User: The target is ribosomal-protein-serine acetyltransferase from Clostridium tertium.

Target sequence: MKAIIRDFQGEIVGRVNLVDIVKGNFNKAEIGYRIGEEYIGKGYAQKSVKLVLDDAVNKYKLHRVEAGVSPENIASQKVLINNGFRMVGAYKEYIFLNGKWSDSAIFEKVLD

Starting minibinder sequence: MPSEYLLRAADGSVLRLELDENGYATRLTVFEDEEALDSEDEEDNDNYFYLDFEPDDDPYSFSTEVYEIIPR

In silico complex, binder last:
């Protein structure tokens, strides 16, 4: 699932996705989201993540959702914490972004 | 098959789910509450936003099961 987030005027403010869905003994997926800098703190990510999580429980019968965020991106980490995620650790040089390998702070939420 | 649903979430927010002819989600409009829904057409109403689901090889079926369906 991939969606564009727009404000009431139709301006693109960000994106949200649910990817890497694994059924069977893991029953998990990964959530990703991005909000443009000028739209941070307006609740778009918070509410969008909540809606995707609610749907993932009912549609996919998922047990777990995972997310990776930059260790420096405190705003994105707060969105995850406020949605009931907990930090489980970090991977060094986990993802190639902007011409380099970057660390990733790893979060999880067990769903019911 | 309905082309849209109006849904109420447990936190009091209201959702408008729009579907294509095959029942896949095209847009989810998120209203803070019924008041925001009732004033949608007002010029300065910034109490809503929406998710536009991208069409691709994996079209999205949004579940309504956790929501109260609001009659039209």
């Amino acid at each position: 699932m991939k969606a564009i987030i727009r404000d009431f005027q139709g301006e693109i403010v960000g994106r949200v996705n649910l990817v890497d869905i694994v059924k069977g003994n893991f029953n998990k997926a990964e959530i990703g989201y991005r909000i443009g800098e000028e739209y941070i703190g307006k609740g778009y990510a918070q509410k969008s993540v909540k809606l995707v999580l609610d749907d993932a429980v009912n549609k996919y019968k998922l047990h777990r959702v995972e997310a990776g965020v930059s260790p420096e991106n405190i705003a994105s980490q707060k969105v995850l914490i406020n949605n009931g995620f907990r930090m489980v650790g970090a991977y060094k040089e986990y993802i190639f972004l902007n011409g380099k390998w970057s660390d990733s702070a790893i979060f999880e939420k067990v769903l019911d | 098959m309905p082309s849209e649903y109006l849904l109420r979430a447990a936190d009091g927010s209201v959702l408008r789910l729009e579907l294509d002819e095959n029942g896949y989600a095209t847009r989810l409009t998120v209203f803070e509450d019924e008041e925001a829904l009732d004033s949608e057409d007002e010029e300065d109403n910034d109490n809503y936003f929406y998710l536009d689901f991208e069409p691709d090889d994996d079209p999205y079926s949004f579940s309504t099961e956790v929501y109260e369906i609001i009659p039209r």

Expert: All structures and effects discussed here are a structural model's predictions, plausible but untested by experiment.

User: What does E43D+F53M do to the binder?

Expert: It scores far below the parent sequence, meaning the best design so far. The binder's Phe53, on strand 4, rests against target Met1 and Ala3, while its loop residue Glu43 only grazes target Phe8. The mutant has no reliable bound position. Lost aromatic packing may be why, but neither substitution is tested alone.

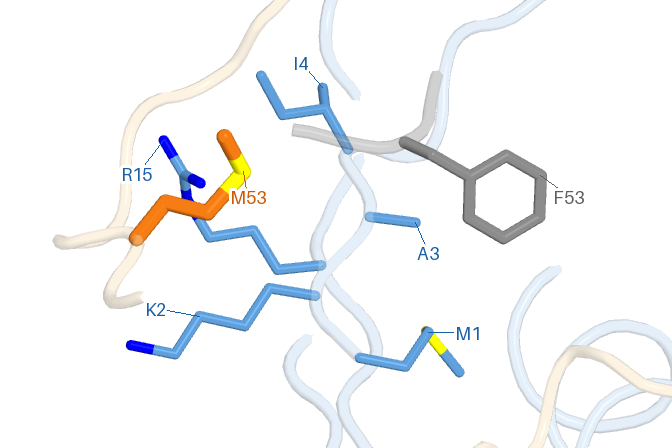
F53M overlaid on the parent's pose near target Met1 and Ala3, with the old side chain gray, the new one orange and target residues blue. Throughout, dashed lines are the polar contacts of just the one model drawn; some don't hold up in repeat predictions, and the text doesn't count them.

User: What about E43R+S61A?

Expert: This pair is predicted to weaken binding greatly, and its placement is uncertain. The binder's loop residue Ser61 originally hydrogen-bonds to target Lys59 through backbone, which alanine could also do, so the contacts leave the drop unexplained.

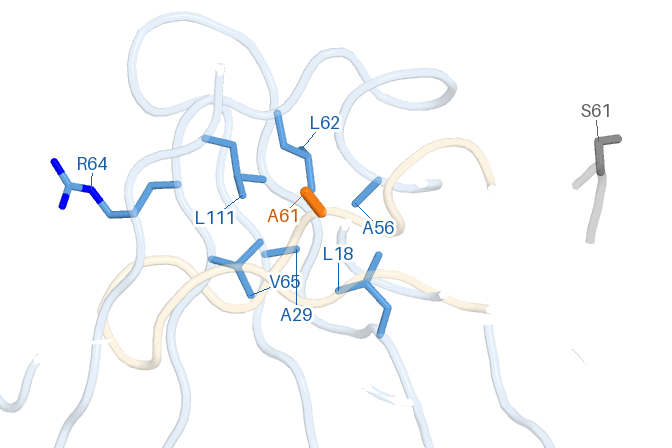
S61A overlaid on the parent's pose, with target Ala56, Leu62 and Arg64.

User: And F62Y+E65V?

Expert: The mutant scores far below the parent. In the parent's loop, Phe62 lies against target Asp55, and Glu65 brushes target Asn58 and Lys61. With a hydroxyl added and a charge removed, the model finds no convincing complex.

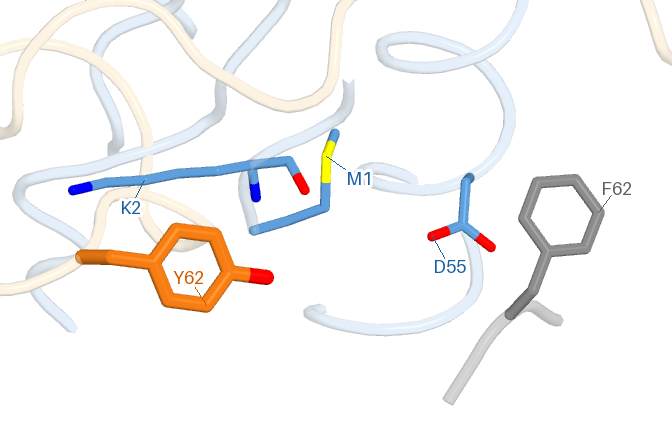
F62Y superimposed on the parent's pose, with target Met1, Lys2 and Asp55.

User: How does Y60N fare?

Expert: It scores about level with the parent, which is retained. The binder's Tyr60, in a loop, touches target Met1, Asp55, Lys59 and Tyr60 and hydrogen-bonds to that aspartate, whereas asparagine hardly reaches the target. New contacts may compensate, including a salt bridge from binder Glu65 to target Lys61 and a hydrogen bond from binder Tyr67 to target Asp54.

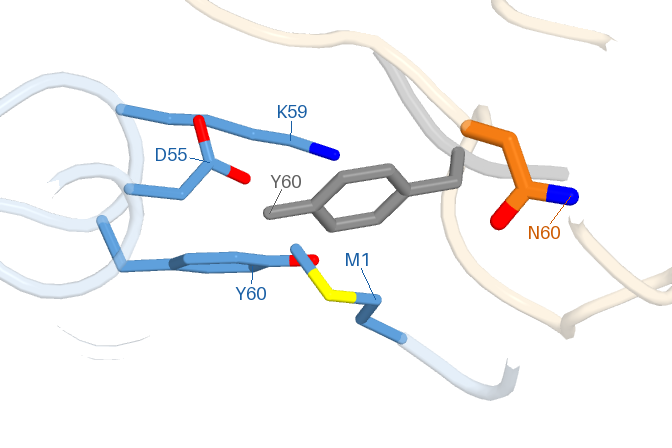
Y60N with target Met1, Asp55, Lys59 and Tyr60.

User: What happens with F49L+Y67K?

Expert: Binding is predicted to weaken sharply, with no dependable pose. The binder's Phe49, on strand 4, sits against target Ile5, Tyr44 and Lys47, while its Tyr67 only skims the target helix. Leucine may fill the ring's space poorly, though the new lysine could also matter.

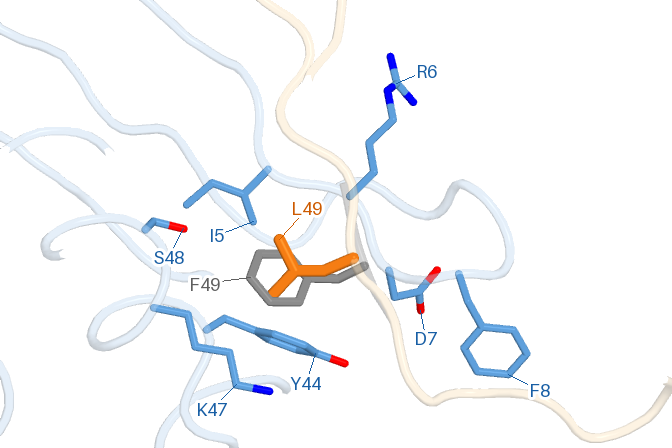
F49L with target Ile5, Tyr44 and Lys47.

User: And D11Q+D52V?

Expert: This scores far below the parent and cannot be placed with confidence. The substitutions remove the charges behind the salt bridges from binder Asp11 to target Lys47 and from binder Asp52 to target Arg6. Either loss could contribute.

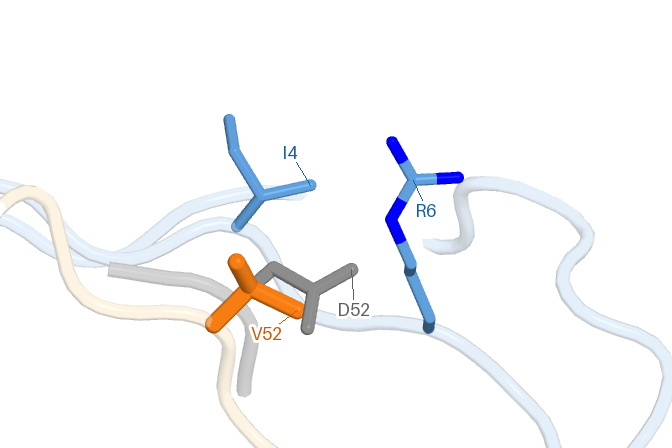
D52V with target Ile4 and Arg6.

User: What does F53W+S63Y do?

Expert: It is predicted to weaken binding considerably. Binder Trp53 still meets target Met1 and Ala3, and binder Tyr63 hydrogen-bonds to target Asp55 in place of serine's backbone bond. However, the binder's Tyr60 loses its hold on target Met1 and Asp55, suggesting that the added bulk shifts the loop.

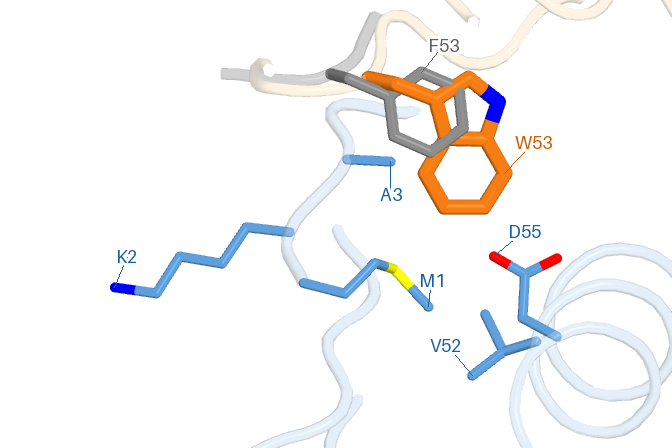
F53W with target Met1, Ala3 and Asp55.

User: How about V30N+Y60Q?

Expert: The pair scores far below the parent, without a trustworthy pose. Binder Val30, on strand 3, nestles against target Lys47 and Leu51. Since position 60 tolerates asparagine, a polar group at this greasy Val30 contact is the likelier cause, though that is unproven.

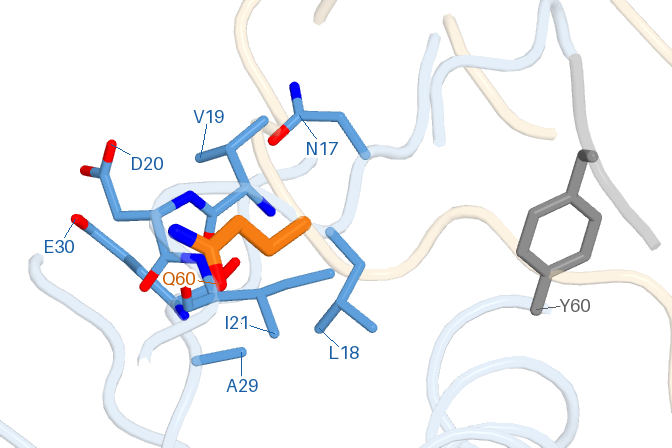
Y60Q overlaid on the parent's pose, with target Leu18, Val19 and Asp20.

User: And F62N?

Expert: This substitution alone is predicted to weaken binding greatly. A small amide replaces the ring lying against target Asp55, and no clear binding mode remains. The loop probably needs that ring's packing surface.

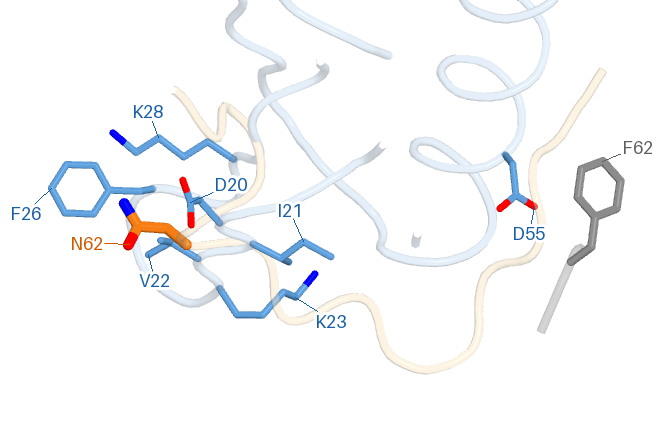
F62N superimposed on the parent's pose, with target Asp20, Phe26 and Asp55.

User: What comes of L51Y?

Expert: It scores far below the parent. The binder's Leu51, on strand 4, touches target Ile5. Tyrosine also reaches target Ala3, Val16 and Leu51 and hydrogen-bonds to target Ser48. Yet binder Leu15 and Val30 come away from target Leu51, so the larger side chain may pry the sheet off the helix.

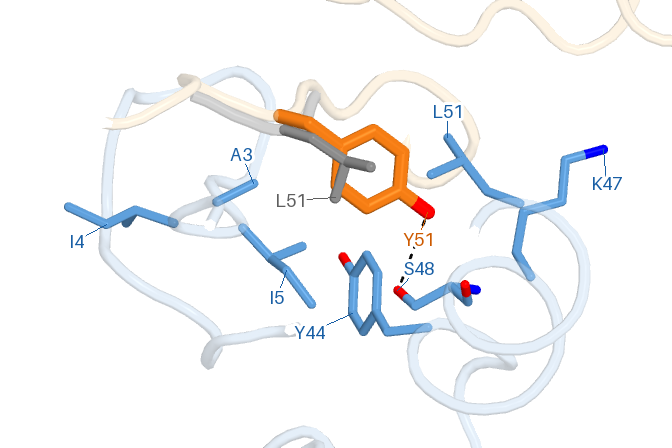
L51Y with target Ala3, Ile5, Ser48 and Leu51.

User: And Y50D?

Expert: Predicted binding weakens steeply, and the pose becomes uncertain. Binder Tyr50, on strand 4, pairs backbone to backbone with target Arg6 and packs against it. Aspartate might seem a good partner for arginine, but its small surface and poor fit to strands may outweigh the charge.

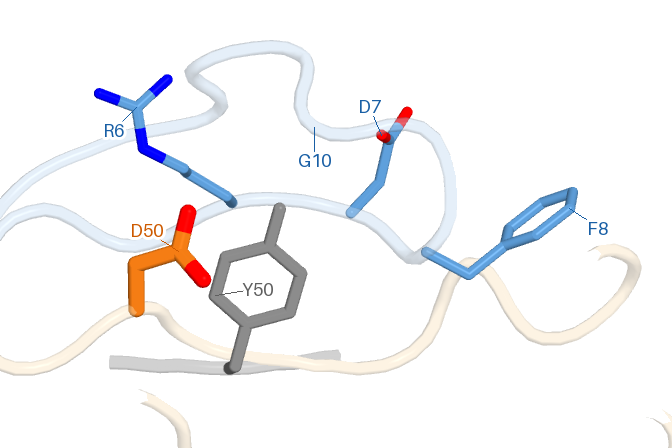
Y50D overlaid on the parent's pose, with target Arg6, Asp7 and Phe8.

User: What about Y48N+Y50Q?

Expert: This mutant scores far below the parent. Binder Asn48 still touches target Phe8, as tyrosine does. Binder Gln50 keeps the backbone bond to target Arg6 but loses the packing, which suggests that strand pairing alone is insufficient.

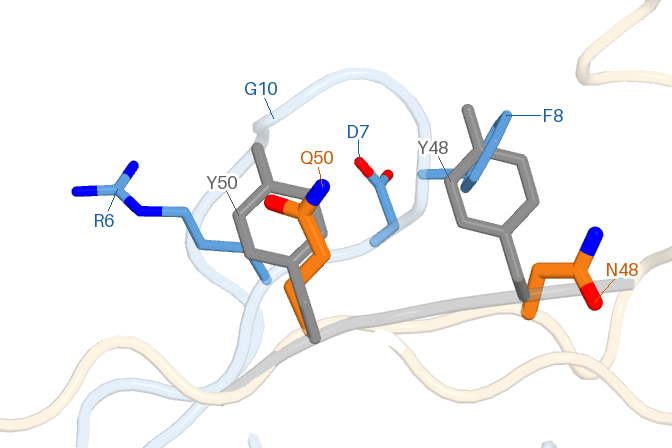
Y48N and Y50Q with target Arg6, Asp7 and Phe8.

User: And Y50I+V66G?

Expert: Predicted binding is essentially unchanged, so the parent stays. Binder Ile50 also keeps only the backbone bond to target Arg6, and Gly66 gives up most of valine's contact with target Asn58. Isoleucine's preference for strands may help, as may new bonds from binder Glu65 to target Asn58 and Lys61.

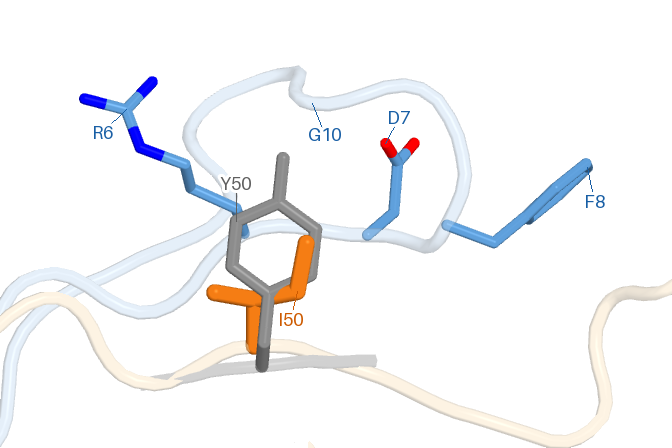
Y50I with target Arg6, Asp7 and Phe8.

User: How does Y60N+V66N fare?

Expert: It scores above the parent and becomes the new parent sequence. Binder Asn60 makes little contact, but Asn66 hydrogen-bonds to target Asn58, where valine only packs. Binder Glu65 also engages target Asn58 and Lys61. Because Y60N alone is neutral, V66N appears to supply the gain in this pairing, plausibly by matching one amide with another.

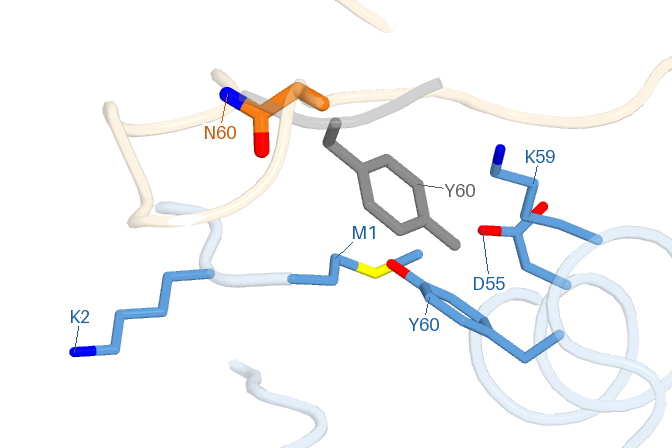
Y60N with target Met1, Lys2, Asp55 and Lys59.

User: What does S13F+P59N do?

Expert: It is predicted to strengthen binding, and both substitutions carry forward. On binder strand 2, Phe13 trades serine's hydrogen bond to target Lys47 for packing along that lysine. Binder Asn59 hydrogen-bonds to target Lys59, where proline has no steady contact. The salt bridge from binder Asp11 also moves from target Lys47 to Lys50. Either substitution could be responsible for the gain.

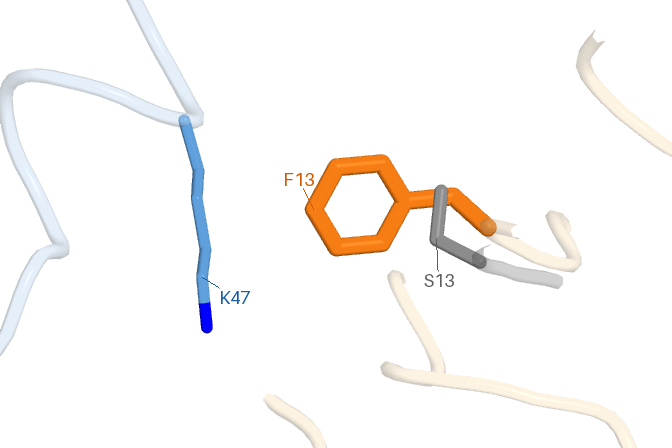
S13F with target Lys47.

User: And E43S+S61F?

Expert: The pair scores far below the updated parent. Binder Phe61 keeps the backbone bond to target Lys59 and adds packing, while Ser43 only grazes target Phe8. Binder Tyr50 loses contact with target Asp7 and Phe8, which may contribute.

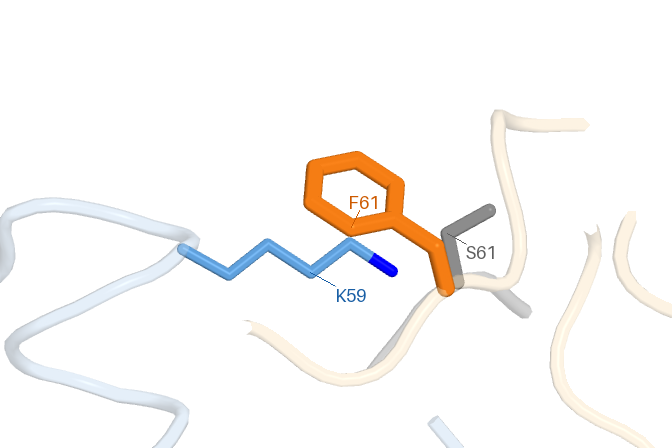
S61F with target Lys59.

User: What about S61F alone?

Expert: It scores below the parent, though less severely than the pair. The ring leans on target Lys59, but serine's backbone bond is gone. That bond survives in the double mutant, so its loss cannot explain both results. This loop position may simply suit a small polar residue.

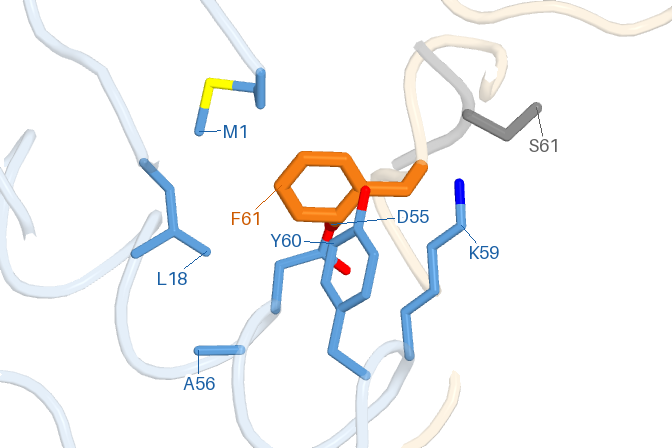
S61F with target Met1, Asp55, Lys59 and Tyr60.

User: And D11Y?

Expert: This substitution is predicted to strengthen binding and is kept. The binder's loop residue Asp11 forms a salt bridge with target Lys50. Tyrosine instead lies against target Lys50 and Asp54 and hydrogen-bonds to the latter, so a ring with a hydroxyl seems to suit this mixed-charge helix face. Binder Leu51 also gains contact with target Leu51.

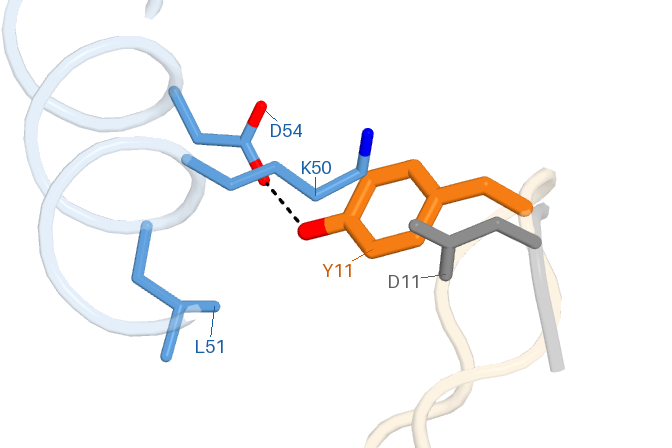
D11Y with target Lys50, Leu51 and Asp54.

User: Which design comes out best overall?

Expert: The one carrying D11Y+S13F+P59N+Y60N+V66N, which scores far above the start and has a confidently predicted interface.

Final sequence: MPSEYLLRAAYGFVLRLELDENGYATRLTVFEDEEALDSEDEEDNDNYFYLDFEPDDDNNSFSTENYEIIPR

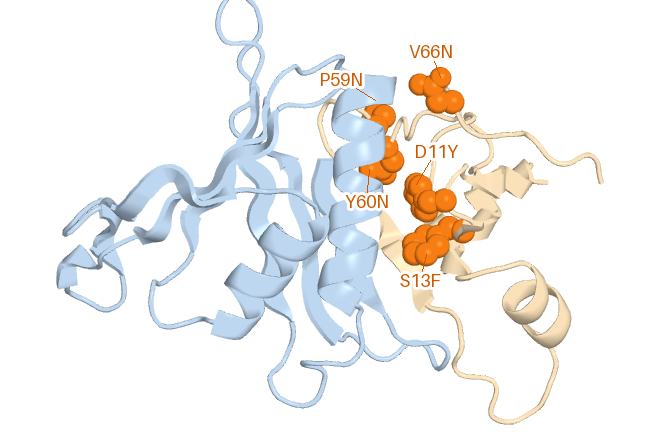
The final complex, with the target pale blue, the binder pale orange and side chains that differ from the start as orange spheres.

User: What does this target want from a binder?

Expert: The predictions favor an edge strand whose Tyr50, Asp52 and adjoining Glu54 pair with the backbone of target Arg6, Ile4 and Lys2, with Asp52 also bridging to that arginine. Binder Phe49, Leu51 and Phe53 supply hydrophobic packing, while Leu15 and Val30 cover target Leu51.

Along the target helix, the favored binder has aromatics at 11 and 13, against target Lys47, Lys50 and Asp54. Its loop keeps Phe62 on target Asp55 and offers polar Ser61, Glu65 and Asn66 to target Lys59, Lys61 and Asn58. Binder position 60 can do without its ring.

The predictions disfavor tyrosine at binder position 51, aspartate at 50, asparagine at 62 and phenylalanine at 61. Paired substitutions also suggest caution at binder positions 30, 49, 52 and 53. Extra contacts seem to help only when the surrounding packing survives.